# Mutating a minibinder against ribosomal protein uS15

Our target was small ribosomal subunit protein uS15.

Target sequence: MSLDAAVKKQIITEFGTKEGDTGSPEVQVALLSRRISDLTEHLKTHKHDHHSRRGLLILVGQRRRLLQYLAKKDIQRFRALVERLGIRRGAAGAR

Starting binder: QLSDSERSREAVEDALVMAEAMWEISGASREEIMSVVESVADDNGLSEELREYIREYVRRLFAQ

Backbone model:
């Protein structure tokens, strides 16, 4: 499930580390989190959509790898991002 | 290339990852998550034993 351009721009503005930031881990994780949320919503009513299931698993893996990368690179940025996204349990962030 | 046992294990793992993502990220209800994982189980012909394992996992997510 792709993101609407206005939503993508809003997320980039909200999570960017500087003006025009489209590639930082924070922006990428935020975009992935919204795509995952949209995709899980889609699957509630399209339960047998095998392509969407596969897409969901790929996005979850990508988000996890970026969070792990950020945690290794800069623990303070990692903690700030987890708080901003509302991820309160370490199980989600540590994975 | 995968055996039936390996395909079943992979399908179970996929269901658990999906259930956890739906619970954590999108805040889906237990019923919504159950419906999706049951569809995964149906599509992969999972045994009743494996279906019950998946159901118990989903219930545990909401027991916390």
């Amino acid at each position: 499930m792709s993101l609407d351009a206005a939503v993508k721009k809003q997320i980039i503005t909200e999570f960017g580390t500087k003006e025009g930031d489209t590639g930082s881990p924070e922006v990428q994780v935020a975009l992935l989190s919204r795509r995952i949320s949209d995709l899980t919503e889609h699957l509630k009513t399209h339960k047998h959509d095998h392509h969407s299931r596969r897409g969901l698993l790929i996005l979850v893996g990508q988000r996890r790898r970026l969070l792990q990368y950020l945690a290794k690179k800069d623990i303070q940025r990692f903690r700030a991002l987890v708080e901003r996204l509302g991820i309160r349990r370490g199980a989600a962030g540590a994975r | 290339q995968l055996s039936d046992s390996e395909r079943s294990r992979e399908a179970v793992e996929d269901a658990l990852v999906m259930a956890e993502a739906m619970w954590e990220i999108s805040g889906a209800s237990r019923e919504e998550i159950m419906s999706v994982v049951e569809s995964v189980a149906d599509d992969n012909g999972l045994s009743e034993e494996l279906r019950e394992y998946i159901r118990e996992y989903v219930r545990r997510l909401f027991a916390q």

Every structure and outcome here came from computational prediction, and none was measured.

## Step 1: V17T

We began with V17T, which came out far ahead in the prediction. On the binder's first helix, valine and threonine both rested against target L57 and V60. Threonine offered a hydroxyl at nearly the same size, but the unchanged contacts did not explain so large a gain. This design became the parent for the next step.

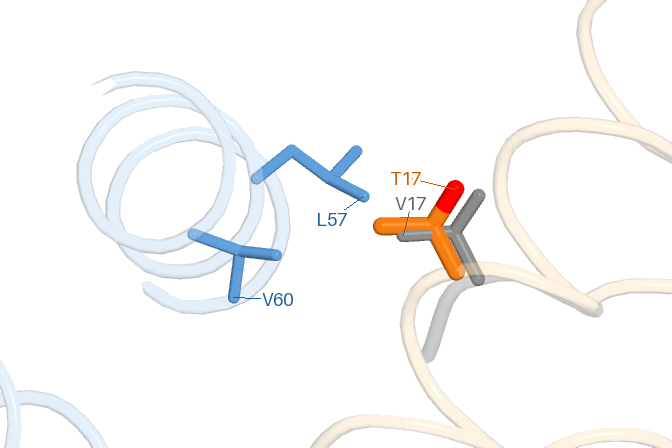
V17T beside target L57 and V60, with the old side chain gray, the new one orange and target residues blue. Each close-up shows one of several predicted models, with close polar atoms joined by dashes; the discussion ignores those that don't recur across predictions.

## Step 2: T17L/E32D/R60W

T17L/E32D/R60W was predicted to be very damaging, and the parent stayed. The variant could not be placed reliably on the target. Leucine may have crowded target L57 and V60, or the shorter aspartate may have missed E32's salt bridge to target K44. Binder R60 had made no lasting contact.

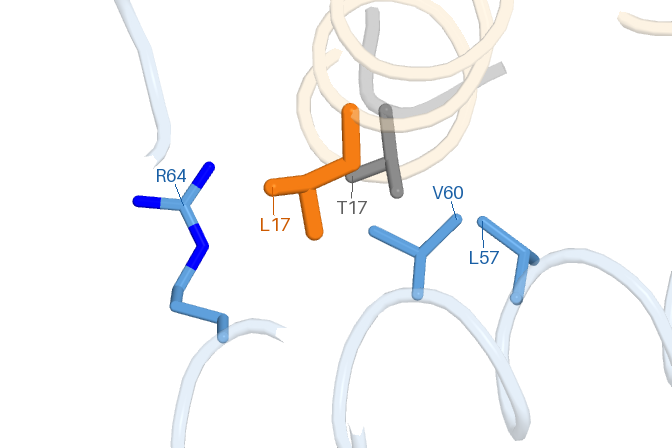
T17L with target L57, V60 and R64.

## Step 3: E32Q

With E32Q alone, we had a design expected to be a weaker binder, and it was dropped. Glutamine, on the second helix, still lay against target K44, but the salt bridge was gone. Since the two side chains were so similar in shape, the negative charge was probably what mattered.

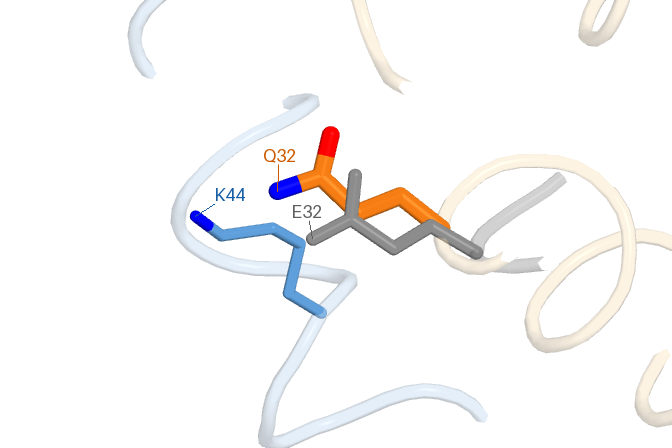
E32Q next to target K44.

## Step 4: W23Y/E24M

W23Y/E24M came out ahead in the prediction and was carried forward. Near the end of the first helix, tyrosine stayed against target R88, though without tryptophan's backbone hydrogen bond. Methionine gave up E24's salt bridge to target R63, settled against target I87 and R88, and formed a backbone-to-backbone hydrogen bond with the latter. Binder G27 also gained a backbone hydrogen bond to that arginine. A closer fit to this target loop may have outweighed the losses, although neither mutation was tested alone.

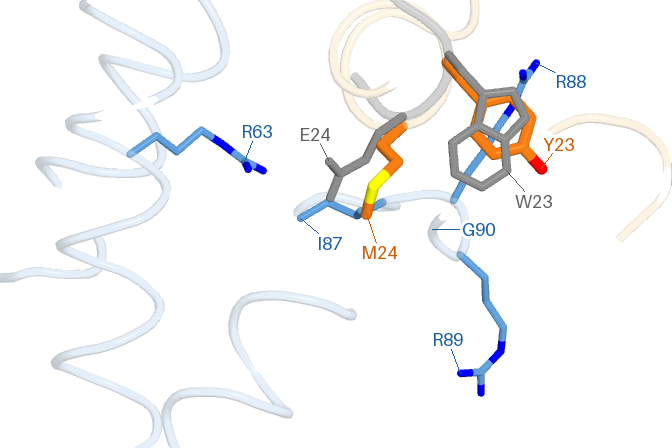
W23Y/E24M with target R63, I87, R88, R89 and G90.

## Step 5: T17Q/V36Y/Y57E

T17Q/V36Y/Y57E was expected to be a much weaker binder and was discarded. No dependable complex emerged, so our clues came from the parent. There, T17 met target L57, V60 and R95, V36 grazed target L43, K44 and K47, and Y57 leaned on target R95. Added bulk at 17 or 36, or the lost ring at 57, could have been responsible.

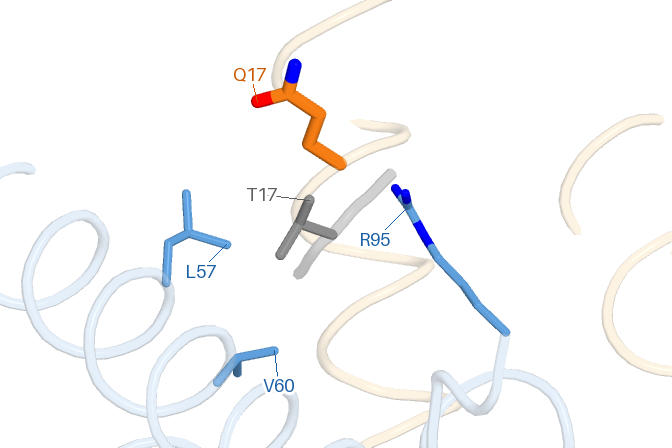
T17Q among target L57, V60 and R95.

## Step 6: Y23D/G27R/Y57I

The prediction put Y23D/G27R/Y57I far behind, with no convincing bound arrangement, and the parent remained. Y23 and G27 had both engaged target R88, while Y57 had met target R95. The mutations removed aromatic surface and replaced a flexible loop glycine with a positive charge near a target arginine. Any of that might have hurt.

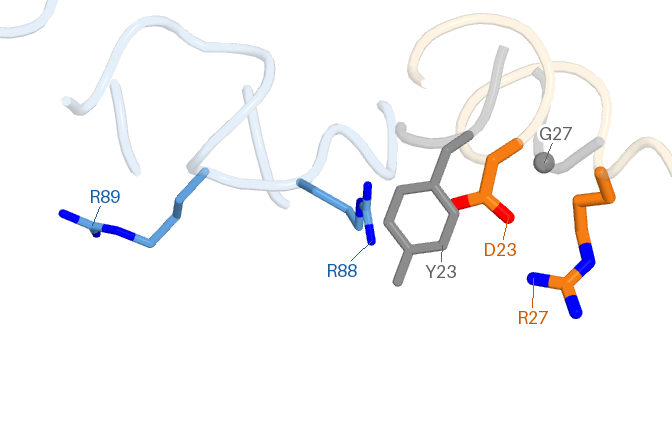
Y23D/G27R near target R88 and R89.

## Step 7: M18I/A28S/Y57F

M18I/A28S/Y57F was predicted to be advantageous, and all three mutations entered the parent. Isoleucine kept methionine's contacts with target R53, L56 and L57 using a less flexible side chain. In the binder's loop, serine added a hydrogen bond to target K44 while retaining the backbone bond to target R88. On the third helix, phenylalanine reached target A94 as well as R95. Binder M22 and R60 also gained contacts, with target K44 and A94 respectively. We could not assign the benefit to any single mutation.

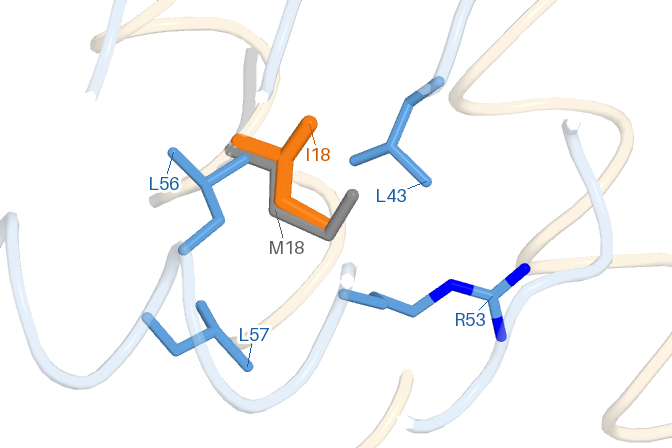
M18I with target L43, R53, L56 and L57.

## Step 8: A21G/S39V/F57A

A21G/S39V/F57A fell far behind in the prediction and was set aside, its placement unresolved. Glycine may have loosened the first helix near target I36 and V60. Valine lacked the hydroxyl with which S39 had bonded to the backbone of target K47, and alanine lacked the ring that had covered target A94 and R95.

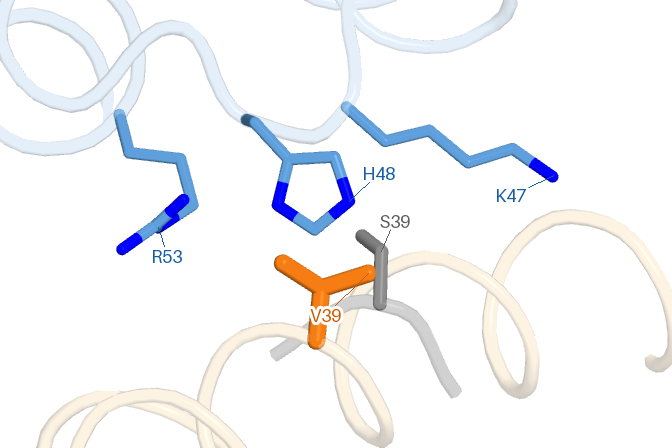
S39V near target K47, H48 and R53.

## Step 9: S8A/S35D/E38D

S8A/S35D/E38D was predicted to be tolerated, without displacing the parent. Binder positions 8 and 38 had no persistent target contact before or after. At 35, serine's hydrogen bond to target K47 gave way to a glancing contact, suggesting that this bond was dispensable. Putting an acid near a lysine did not guarantee a salt bridge.

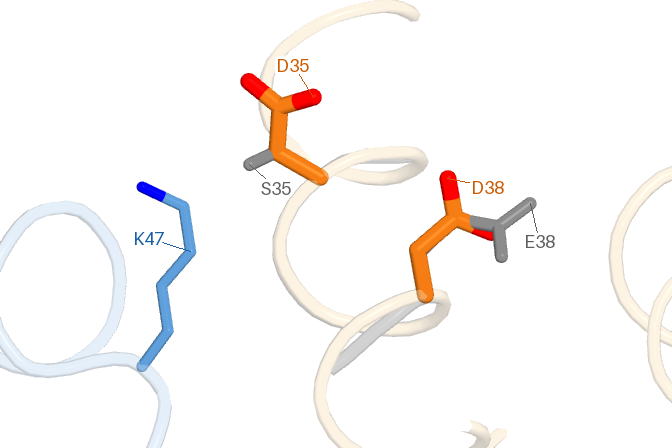
S35D/E38D with target K47.

## Step 10: I25F/S39D/Q64W

I25F/S39D/Q64W came out about level in the prediction, so the parent stood. Phenylalanine kept isoleucine's contacts with target S33, I36 and R63 and added S37 and I87. Aspartate traded the bond to target K47's backbone for a hydrogen bond to target H48 and a salt bridge to target R53, while tryptophan found target A92. However, binder S28 and E32 lost their polar links to target K44, and binder D43 its hydrogen bond to H48. Gains and losses apparently cancelled.

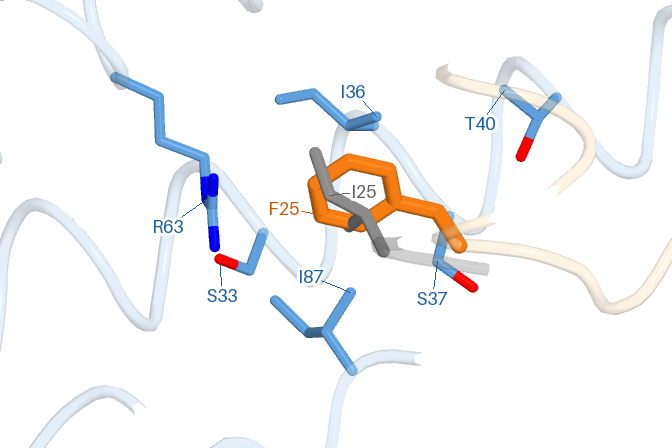
I25F among target S33, I36, S37, T40, R63 and I87.

## Step 11: S26Q/S39G

S26Q/S39G gave what was expected to be a weaker binder and was not kept. Binder S26 had hydrogen-bonded to target T40, and glutamine extended that bonding to target E41, K44 and the backbone of S37. Glycine at 39, though, lost the bond to target K47 and may have destabilized the second helix. The richer network at 26 did not make the pair an improvement.

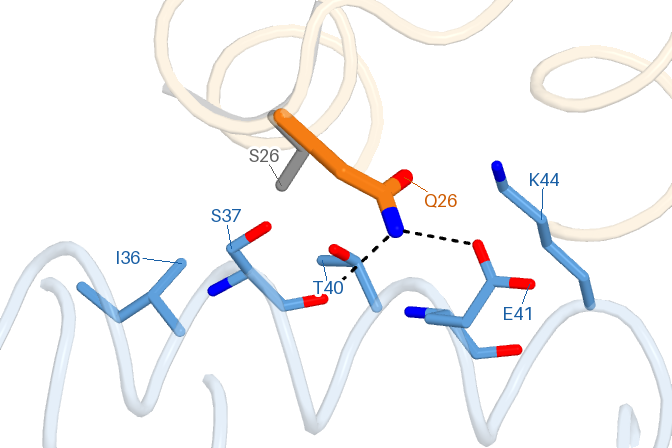
S26Q with target I36, S37, T40, E41 and K44.

## Step 12: S39E/F57E/F62E

S39E/F57E/F62E was predicted to be damaging, leaving the parent in place. E39 hydrogen-bonded to target H48 rather than K47's backbone, and binder D43 shifted its bond from H48 to target H50. E57 lost the ring's contacts with target A94 and R95, E62 lost a faint contact with target R88, and binder R60 lost its bond to A94. The third helix's reduced grip was one plausible cause.

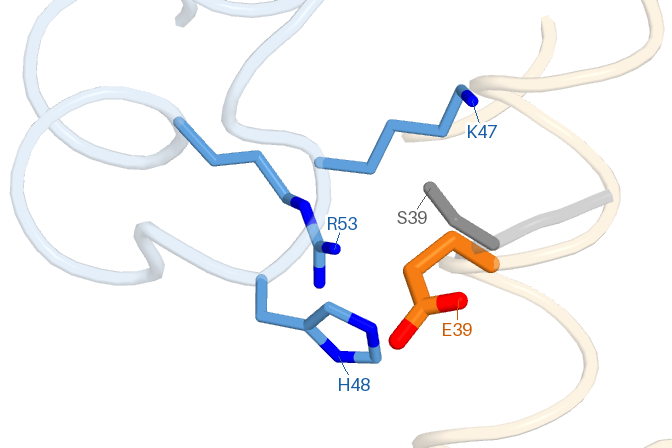
S39E beside target K47, H48 and R53.

## Step 13: E20S/A21L/R60Q

E20S/A21L/R60Q came out far behind in the prediction and went no further. Without a trustworthy complex, we could only infer why. Serine removed the charge that had paired with target R95, leucine may have been too large beside target I36 and V60, and glutamine replaced the arginine bonded to the backbone of target A94.

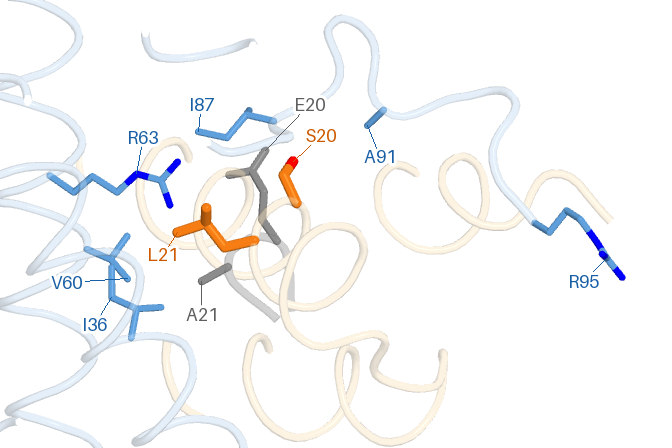
E20S/A21L with target I36, V60, R63, I87, A91 and R95.

## Step 14: T17Q/I25L/G27T

A much weaker binder was expected from T17Q/I25L/G27T, and the parent was retained. Glutamine kept contact with target L57 but lost V60. Leucine met target I36 and S37 but let go of S33 and R63. Although T27 gained a backbone hydrogen bond to target K44, binder E20 lost its salt bridge to target R95, and binder S26 switched from target T40 to R88. The first helix seemed to have been seated less well.

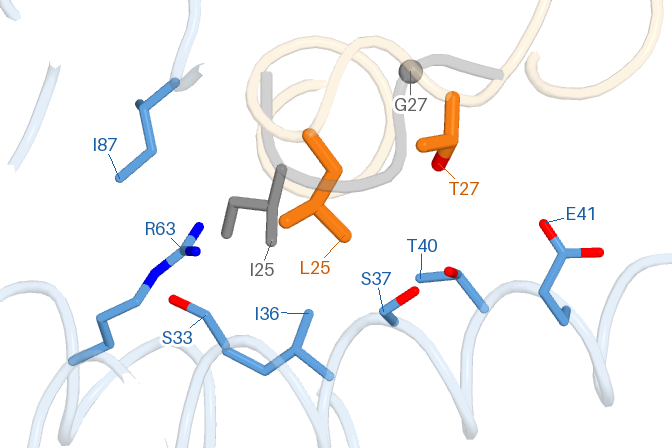
I25L/G27T with target S33, I36, S37, T40, E41, R63 and I87.

## Step 15: I18D/S39Q/D43L

I18D/S39Q/D43L was predicted to be severely damaging and was rejected, with no clear binding mode. Aspartate put a charge where isoleucine had met the hydrophobic target L56 and L57, probably at a cost. Leucine could not reproduce D43's hydrogen bond to target H48 or its salt bridge to target R53, and glutamine may have disturbed the bond to target K47.

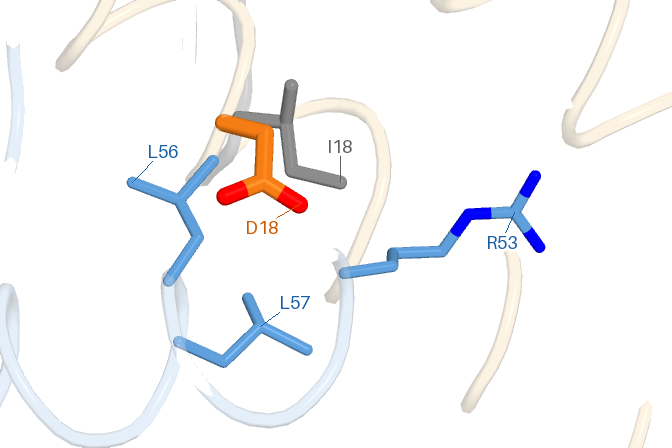
I18D, overlaid on the parent's pose, with target R53, L56 and L57.

## Step 16: L16M/F62V

The prediction left L16M/F62V roughly even with the parent, which stayed. Methionine only brushed target R95, where leucine had rested more fully, and valine lost F62's marginal contact with target R88. New contacts, from binder E20 to target R95 and binder Q64 to target G90, may have compensated.

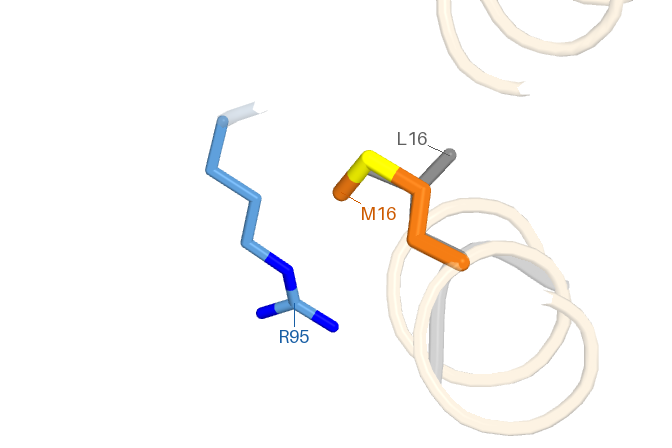
L16M next to target R95.

## The resulting design and what the predictions favored

The best design came from step 7 and carried V17T/M18I/W23Y/E24M/A28S/Y57F. It was expected to be a far stronger binder than the start, with a confidently modelled interface.

Final binder: QLSDSERSREAVEDALTIAEAMYMISGSSREEIMSVVESVADDNGLSEELREYIREFVRRLFAQ

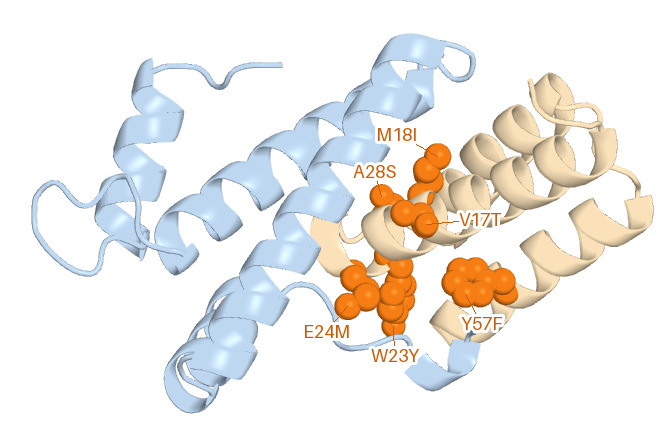
The whole final complex, with the target pale blue, the binder pale orange and side chains that differ from the start as orange spheres.

So what did uS15 want from a binder? Our clearest evidence came from single mutations: the predictions favored threonine at 17, against target L57 and V60, and a negatively charged glutamate at 32, paired with target K44.

The other lessons came from grouped mutations and were less certain. The favored design had hydrophobic side chains at 18, 24 and 25, and aromatic rings at 23 and 57 against target R88 and R95 respectively. Small serines at 26, 28 and 39 supplied hydrogen bonds, while acids at 20 and 43 paired with target R95 and R53.

The predictions disfavored combinations that enlarged position 17, replaced the alanine at 21, put a charge at 18, removed the ring at 57, stripped those acids or introduced glycine into a helix. Extra contacts brought no predicted benefit when the polar links to target K44 were lost in exchange.